Researcher: The target is a plant peptidylprolyl isomerase, with this sequence: MGVEKQVIRPGNGPQPRPGQKVTVHCTGYGKNGDLSQKFWSTKDPGQQPFEFTIGKGSVIKGWDEGVLGMQLGEVARLRCSPDYAYGPSGFPAWGIQPNSVLDFEIEVLSAK

The starting design is a nanobody: EVQLVESGGGLVQAGGSLRLSCVASGIDVEDSVLAWYRQPPGNERDWVATIMGGLIFYADSVKGRFTVSRDNAKNTLYLQMNSLEPEDTATYYCWDYIRKIWGQGTLVTVSS

The predicted pose of the binder on its target:
């Protein structure tokens, strides 16, 4: 059902507006069809926070819609259906199989 | 309408280099999740590399020999291919993970 959000830590700032550059920490789950299995994190050694333009179709729909509903400083787990994630193509770089449901734990660091 | 147009393919001797281009229209390469794939003669398309924001991922078979870059002003994604081997012979395609659009491909032939 698209993207479902579970708040882990509420934020204390505004929600991002479409067209802003949002910087997040993110940990992705769903490797090999297993939502307990991490495939990538901005917190891994050698990684850094990820920046994208929100509300513009620059990222998967689960992020575009899910992060728009998050406050600055919020930590949430987003569960994305396949059509809101990478769908039939999967994402070989991260070992994501076709038609995978993915979880993302996201912290919104800034929006500008 | 989104389009991806590859160019720069050709015949090259083993050990040589080529740079492929993928010119985009209807999207901004800096705000897209894009990839290079290749299809060897008589085989399926294989993933080569992906660029997502500031992150670049490579298939093991091309690491250290191929480099992805983009020129946002020219709205172009590049694939610099060095130390080419006959096994790199393929039609190379540009792929947009979000819009699910392929380019038409550009043929690379590596002769021994």

How does it sit on the target?

Modeller: All the structures and outcomes here are computed, and none has been measured. Numbering runs sequentially along each chain, without an antibody scheme.

The nanobody mostly covers target loops. Its Val33, Thr50 and Tyr97 gather around the target's Phe91, while framework Trp47 lies against Pro92 and Ala93. From CDR2, Met52 meets the target's Phe50 and Trp94, Leu55 meets Trp40, and Phe57 covers Ala93 and Trp94. From CDR3, Trp95 rests on Ser89 and Ile98 on Val59 and Ile60. The binder's Arg99 hydrogen-bonds to the backbone of target Gly57, and its Asp31 backbone to Ser58. This design is our first baseline.

Researcher: What does D31H+Y97M do to the binder?

Modeller: It ranks far worse. Asp31 had the bond to Ser58 and Tyr97 lay against Phe91, but now there is no reliable pose from which to read contacts. A charge and an aromatic ring go together, so neither mutation can be blamed alone.

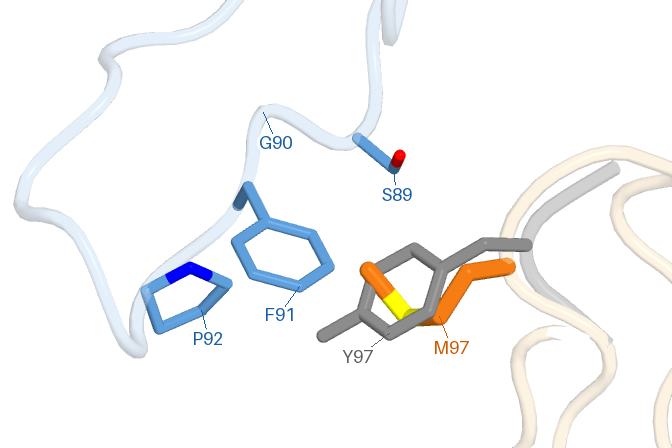
Y97M laid onto the earlier pose near target Ser89 to Pro92, with the old side chain gray, the new one orange and target residues blue. In every panel, a dashed line is a polar contact in that particular model; the discussion ignores those that don't recur across predictions.

Researcher: What about M52L, in CDR2?

Modeller: It is predicted to be tolerated, ranking about level, and the baseline stays. Leucine keeps methionine's contacts with the target's Phe50 and Trp94 and also reaches Phe91. Either hydrophobic side chain seems to suit this aromatic patch.

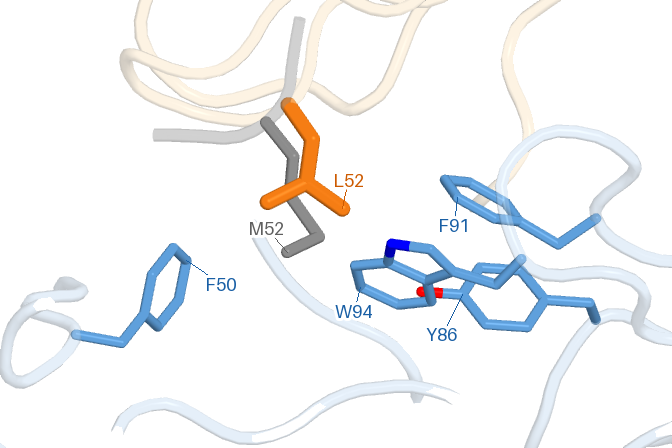
M52L with target Phe50, Tyr86, Phe91 and Trp94.

Researcher: And Y97L on its own?

Modeller: That is a far poorer predicted binder. Tyrosine rested against the target's Phe91, and with leucine no pose is dependable. Hydrophobicity alone apparently cannot replace the broad, flat tyrosine side chain.

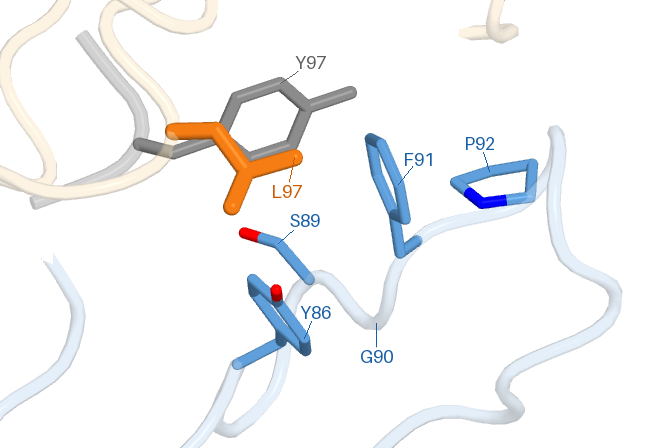
Y97L with target Tyr86 and Ser89 to Pro92.

Researcher: How does G53A fare?

Modeller: It is expected to hurt. Glycine and alanine both only graze the target's Phe50, so contacts don't explain it. CDR2 may need a backbone shape that glycine adopts more easily.

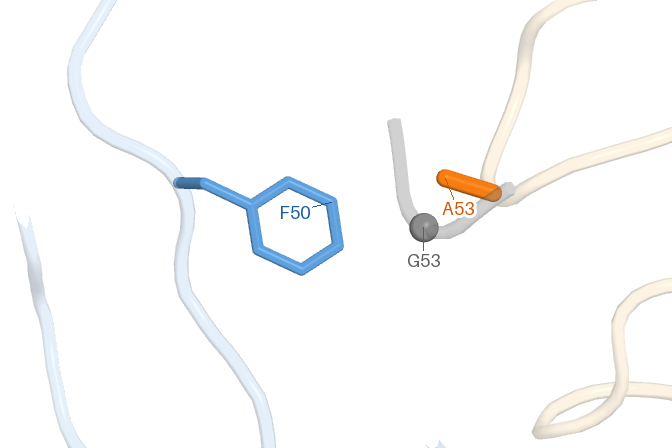
G53A beside target Phe50.

Researcher: What happens with S32Y+F57I?

Modeller: The design ranks worse. Ser32, in CDR1, had no stable contact, whereas tyrosine hydrogen-bonds to the target's Lys56 backbone and lies along Gly57 and Ser58. Isoleucine at binder position 57 still meets Ala93 and Trp94. Elsewhere, the binder's Asp31 gains a salt bridge to Lys56, Met52 reaches Trp40, and Ile98 reaches Ser58. These gains don't account for the decline. Losing the phenylalanine ring might, but the mutations aren't separated.

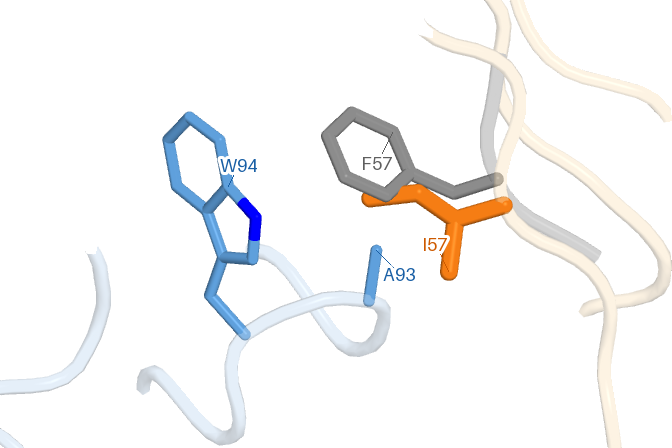
F57I with target Ala93 and Trp94.

Researcher: Suppose the binder has D31T+R99T.

Modeller: The modelled interface deteriorates. Neither threonine holds a lasting contact, so the hydrogen bonds to the target's Ser58 and Gly57 disappear. The binder's Phe57 also leaves Trp94, though its Lys100 settles against Tyr86. Losing polar anchors is a plausible cause, with each mutation's share unknown.

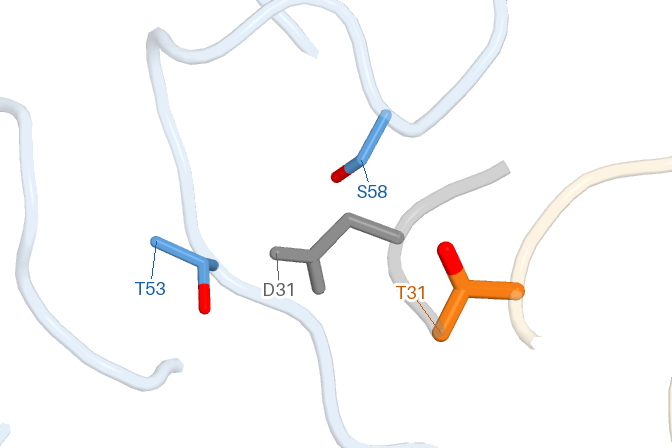
D31T with target Thr53 and Ser58.

Researcher: What comes of V33F+Y97L?

Modeller: It ranks far worse. Both original residues touched the target's Phe91, and the new design has no trustworthy placement. Y97L alone already did that, so we learn only that a ring at position 33 doesn't rescue it.

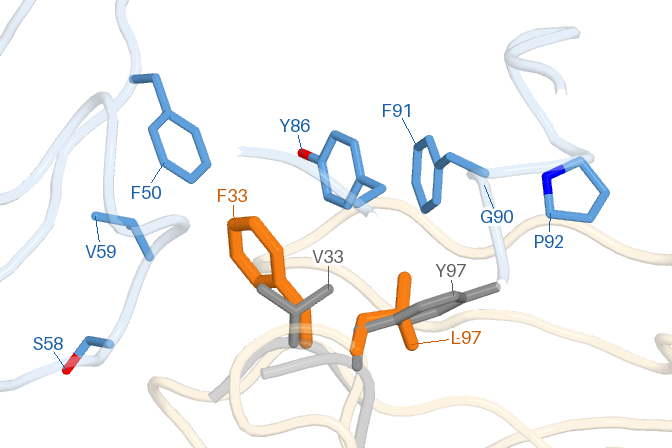
V33F+Y97L among target Phe50, Ser58, Val59, Tyr86 and Gly90 to Pro92.

Researcher: And D31H+F57M?

Modeller: The pair is predicted to be damaging. Histidine merely brushes the target's Thr53 and Ser58, without the earlier hydrogen bond. Methionine keeps Ala93 and Trp94 and adds Phe91, though a flexible chain may fit less snugly than a ring. Either mutation could be responsible.

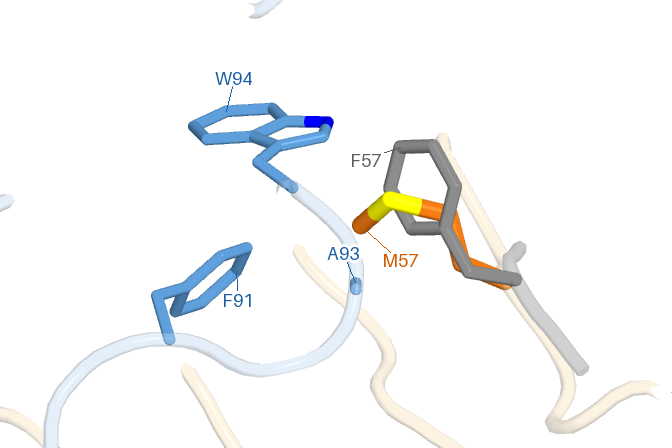
F57M with target Phe91, Ala93 and Trp94.

Researcher: What does F57E do by itself?

Modeller: It makes a poorer predicted binder. Glutamate retains the target's Ala93 but loses Trp94, and a new contact between binder Ile98 and Ser58 doesn't compensate. A carboxylate is probably a poor partner for this nonpolar surface.

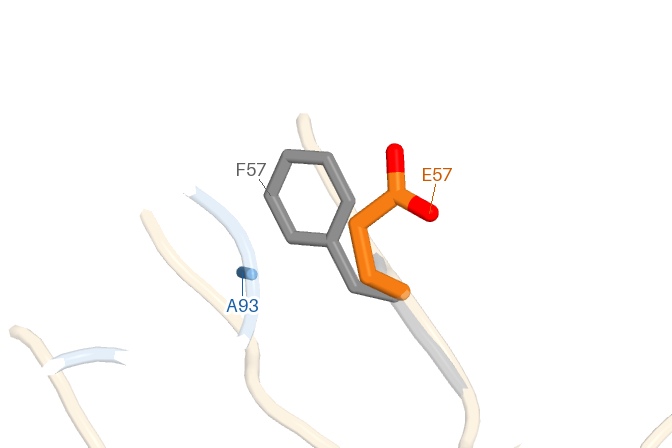
F57E beside target Ala93, with the old binder laid onto the new pose.

Researcher: How about V33I+M52L?

Modeller: The modelled interface improves, and this becomes the baseline. Isoleucine stays on the target's Phe91, where valine was, and Leu52 again adds Phe91 to Phe50 and Trp94. Since M52L alone was neutral, the gain appears to need Ile33, by itself or together with Leu52. Its extra carbon may fill space beside the ring.

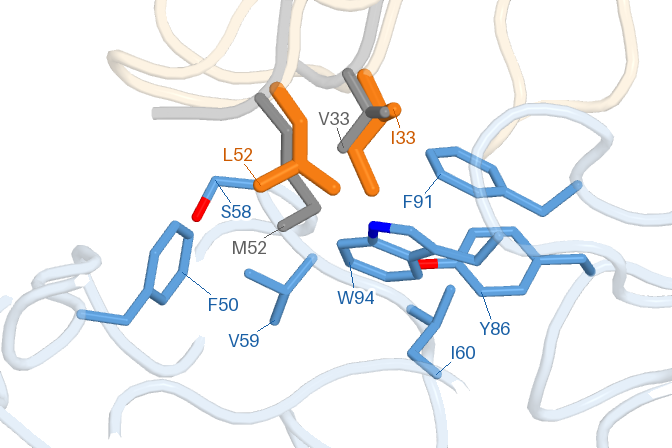
V33I+M52L among target Phe50, Ser58 to Ile60, Tyr86, Phe91 and Trp94.

Researcher: From that baseline, what does Y97D do?

Modeller: It ranks far worse. Tyr97 here touches the target's Tyr86 as well as Phe91. Aspartate keeps only Phe91, and the binder's Leu52 loses its own contact with that ring. A short, charged side chain likely leaves this aromatic cluster poorly filled.

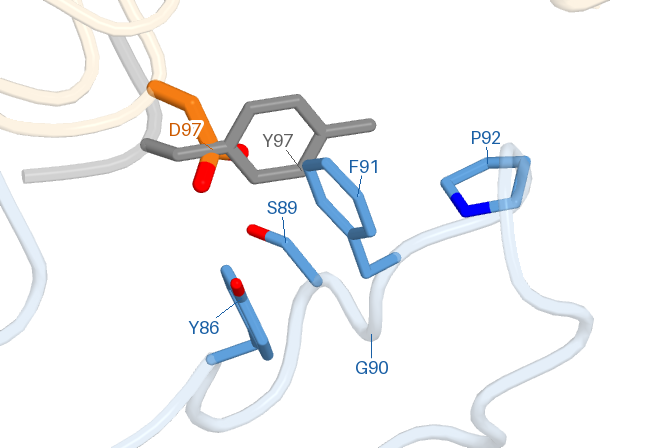
Y97D with target Tyr86 and Ser89 to Pro92.

Researcher: And W95H+R99P, both in CDR3?

Modeller: They are expected to hurt badly. Histidine hydrogen-bonds to the target's Ser89, which tryptophan lay against, but proline loses arginine's bond to Gly57. The binder's Leu52 also comes off Phe91. The smaller ring, the lost bond or proline's constraint on the loop could each contribute.

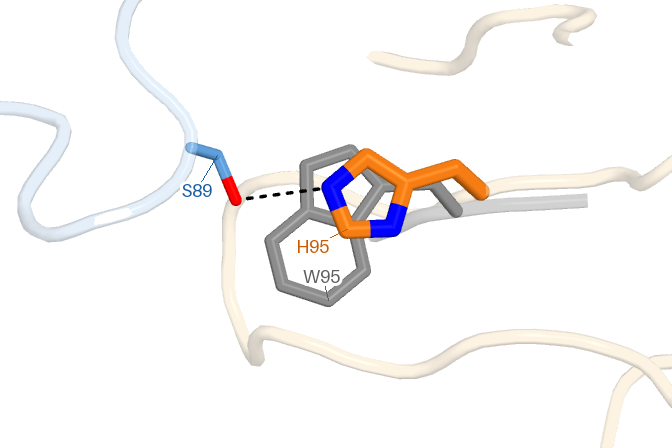
W95H beside target Ser89.

Researcher: What is the prediction for Y97R?

Modeller: It is a much poorer predicted binder. Where tyrosine fitted against the target's Tyr86 and Phe91, arginine yields no convincing pose. Arginine can stack on rings, but like leucine and aspartate it seems unable to reproduce tyrosine's fit.

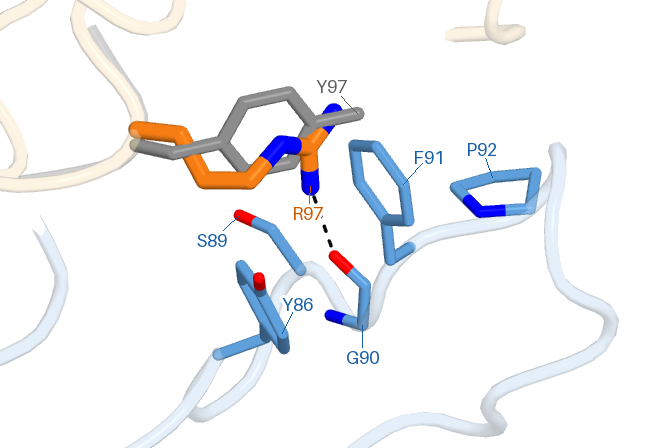
Y97R with target Tyr86 and Ser89 to Pro92.

Researcher: How does L55M turn out?

Modeller: It is predicted to be advantageous and is carried forward. Leucine touched the target's Trp40, and methionine reaches both Trp40 and Trp94. Its longer, unbranched chain and polarizable sulfur probably suit these indole rings.

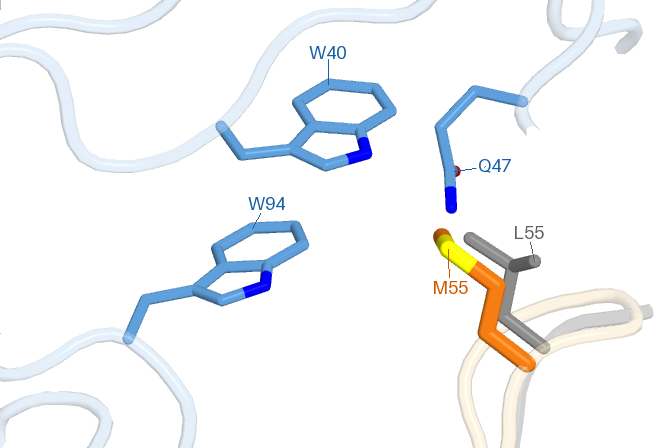
L55M with target Trp40, Gln47 and Trp94.

Researcher: What about K100R?

Modeller: It ranks better and joins the baseline. Lysine only skimmed the target's Ala85, Tyr86 and Pro88, while arginine hydrogen-bonds to the backbone of Ala85, in a short helix. The charge is unchanged, so the guanidinium group's reach and bonding geometry likely explain the gain.

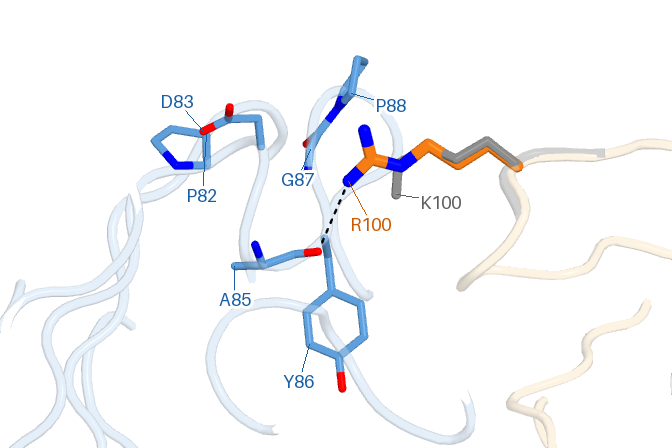
K100R with target Pro82, Asp83 and Ala85 to Pro88.

Researcher: And F57V?

Modeller: That is expected to hurt. Valine still meets the target's Ala93 but no longer Trp94. Glutamate lost the same contact, so side-chain size and shape probably matter here, beyond being nonpolar.

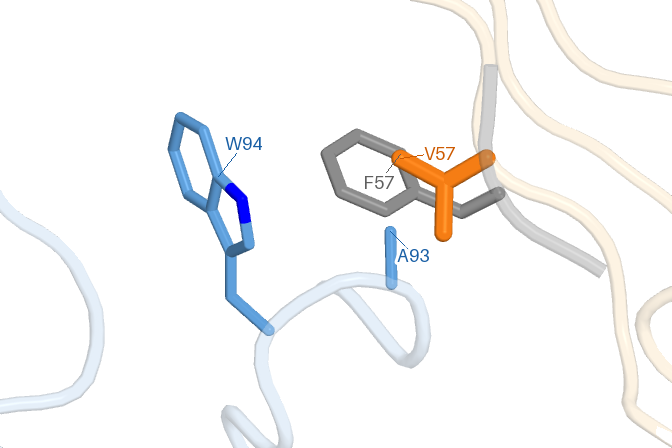
F57V with target Ala93 and Trp94.

Researcher: What does I98G do?

Modeller: The modelled interface deteriorates sharply. Isoleucine here lies against the target's Gly57, Val59 and Ile60, while glycine hardly reaches Gly57 and Val59. The binder's Asp31 regains its backbone bond to Ser58, Ile33 meets Val59, and Arg99 bonds to the Lys56 backbone. These apparently cannot make up for the missing hydrophobic bulk, and glycine may also loosen CDR3.

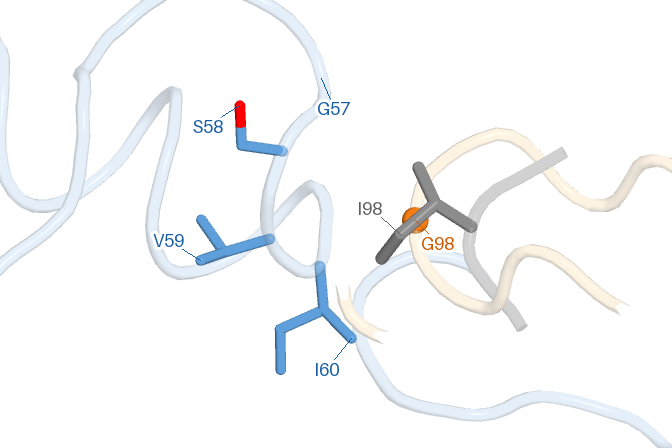
I98G with target Gly57 to Ile60.

Researcher: Which design is best overall?

Modeller: The one carrying V33I+M52L+L55M+K100R, which ranks far better than the start and has a confidently predicted interface. Its sequence is: EVQLVESGGGLVQAGGSLRLSCVASGIDVEDSILAWYRQPPGNERDWVATILGGMIFYADSVKGRFTVSRDNAKNTLYLQMNSLEPEDTATYYCWDYIRRIWGQGTLVTVSS

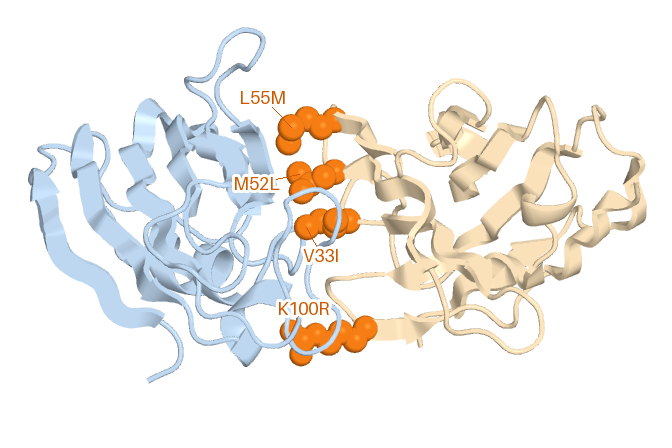
The final complex, with the target pale blue, the binder pale orange and side chains that differ from the start as orange spheres.

Researcher: So what does this target want from a binder?

Modeller: The predictions favor close, nonpolar packing around its Phe91, supplied by the binder's Ile33, Thr50, Leu52 and Tyr97. Tyr97, which also meets Tyr86 and Ser89, looks especially hard to replace. The target's Trp40, Phe50 and Trp94 suit leucine or methionine at binder position 52 and methionine at 55, with an aromatic Phe57 across Ala93 and Trp94. Its Val59 and Ile60 favor a substantial hydrophobic side chain such as Ile98.

The binder's Arg99 and Arg100 add hydrogen bonds to the target backbone at Gly57 and Ala85. Its Trp47 and Trp95 complete the packing, although neither was changed alone.

The predictions argue against charged or aliphatic replacements for binder Tyr97, small or acidic residues at 57, removing the side chain at 98, and adding even a methyl group at Gly53. They favor modest changes that keep a residue's chemistry while refining its fit, and extra contacts alone do not guarantee a better rank.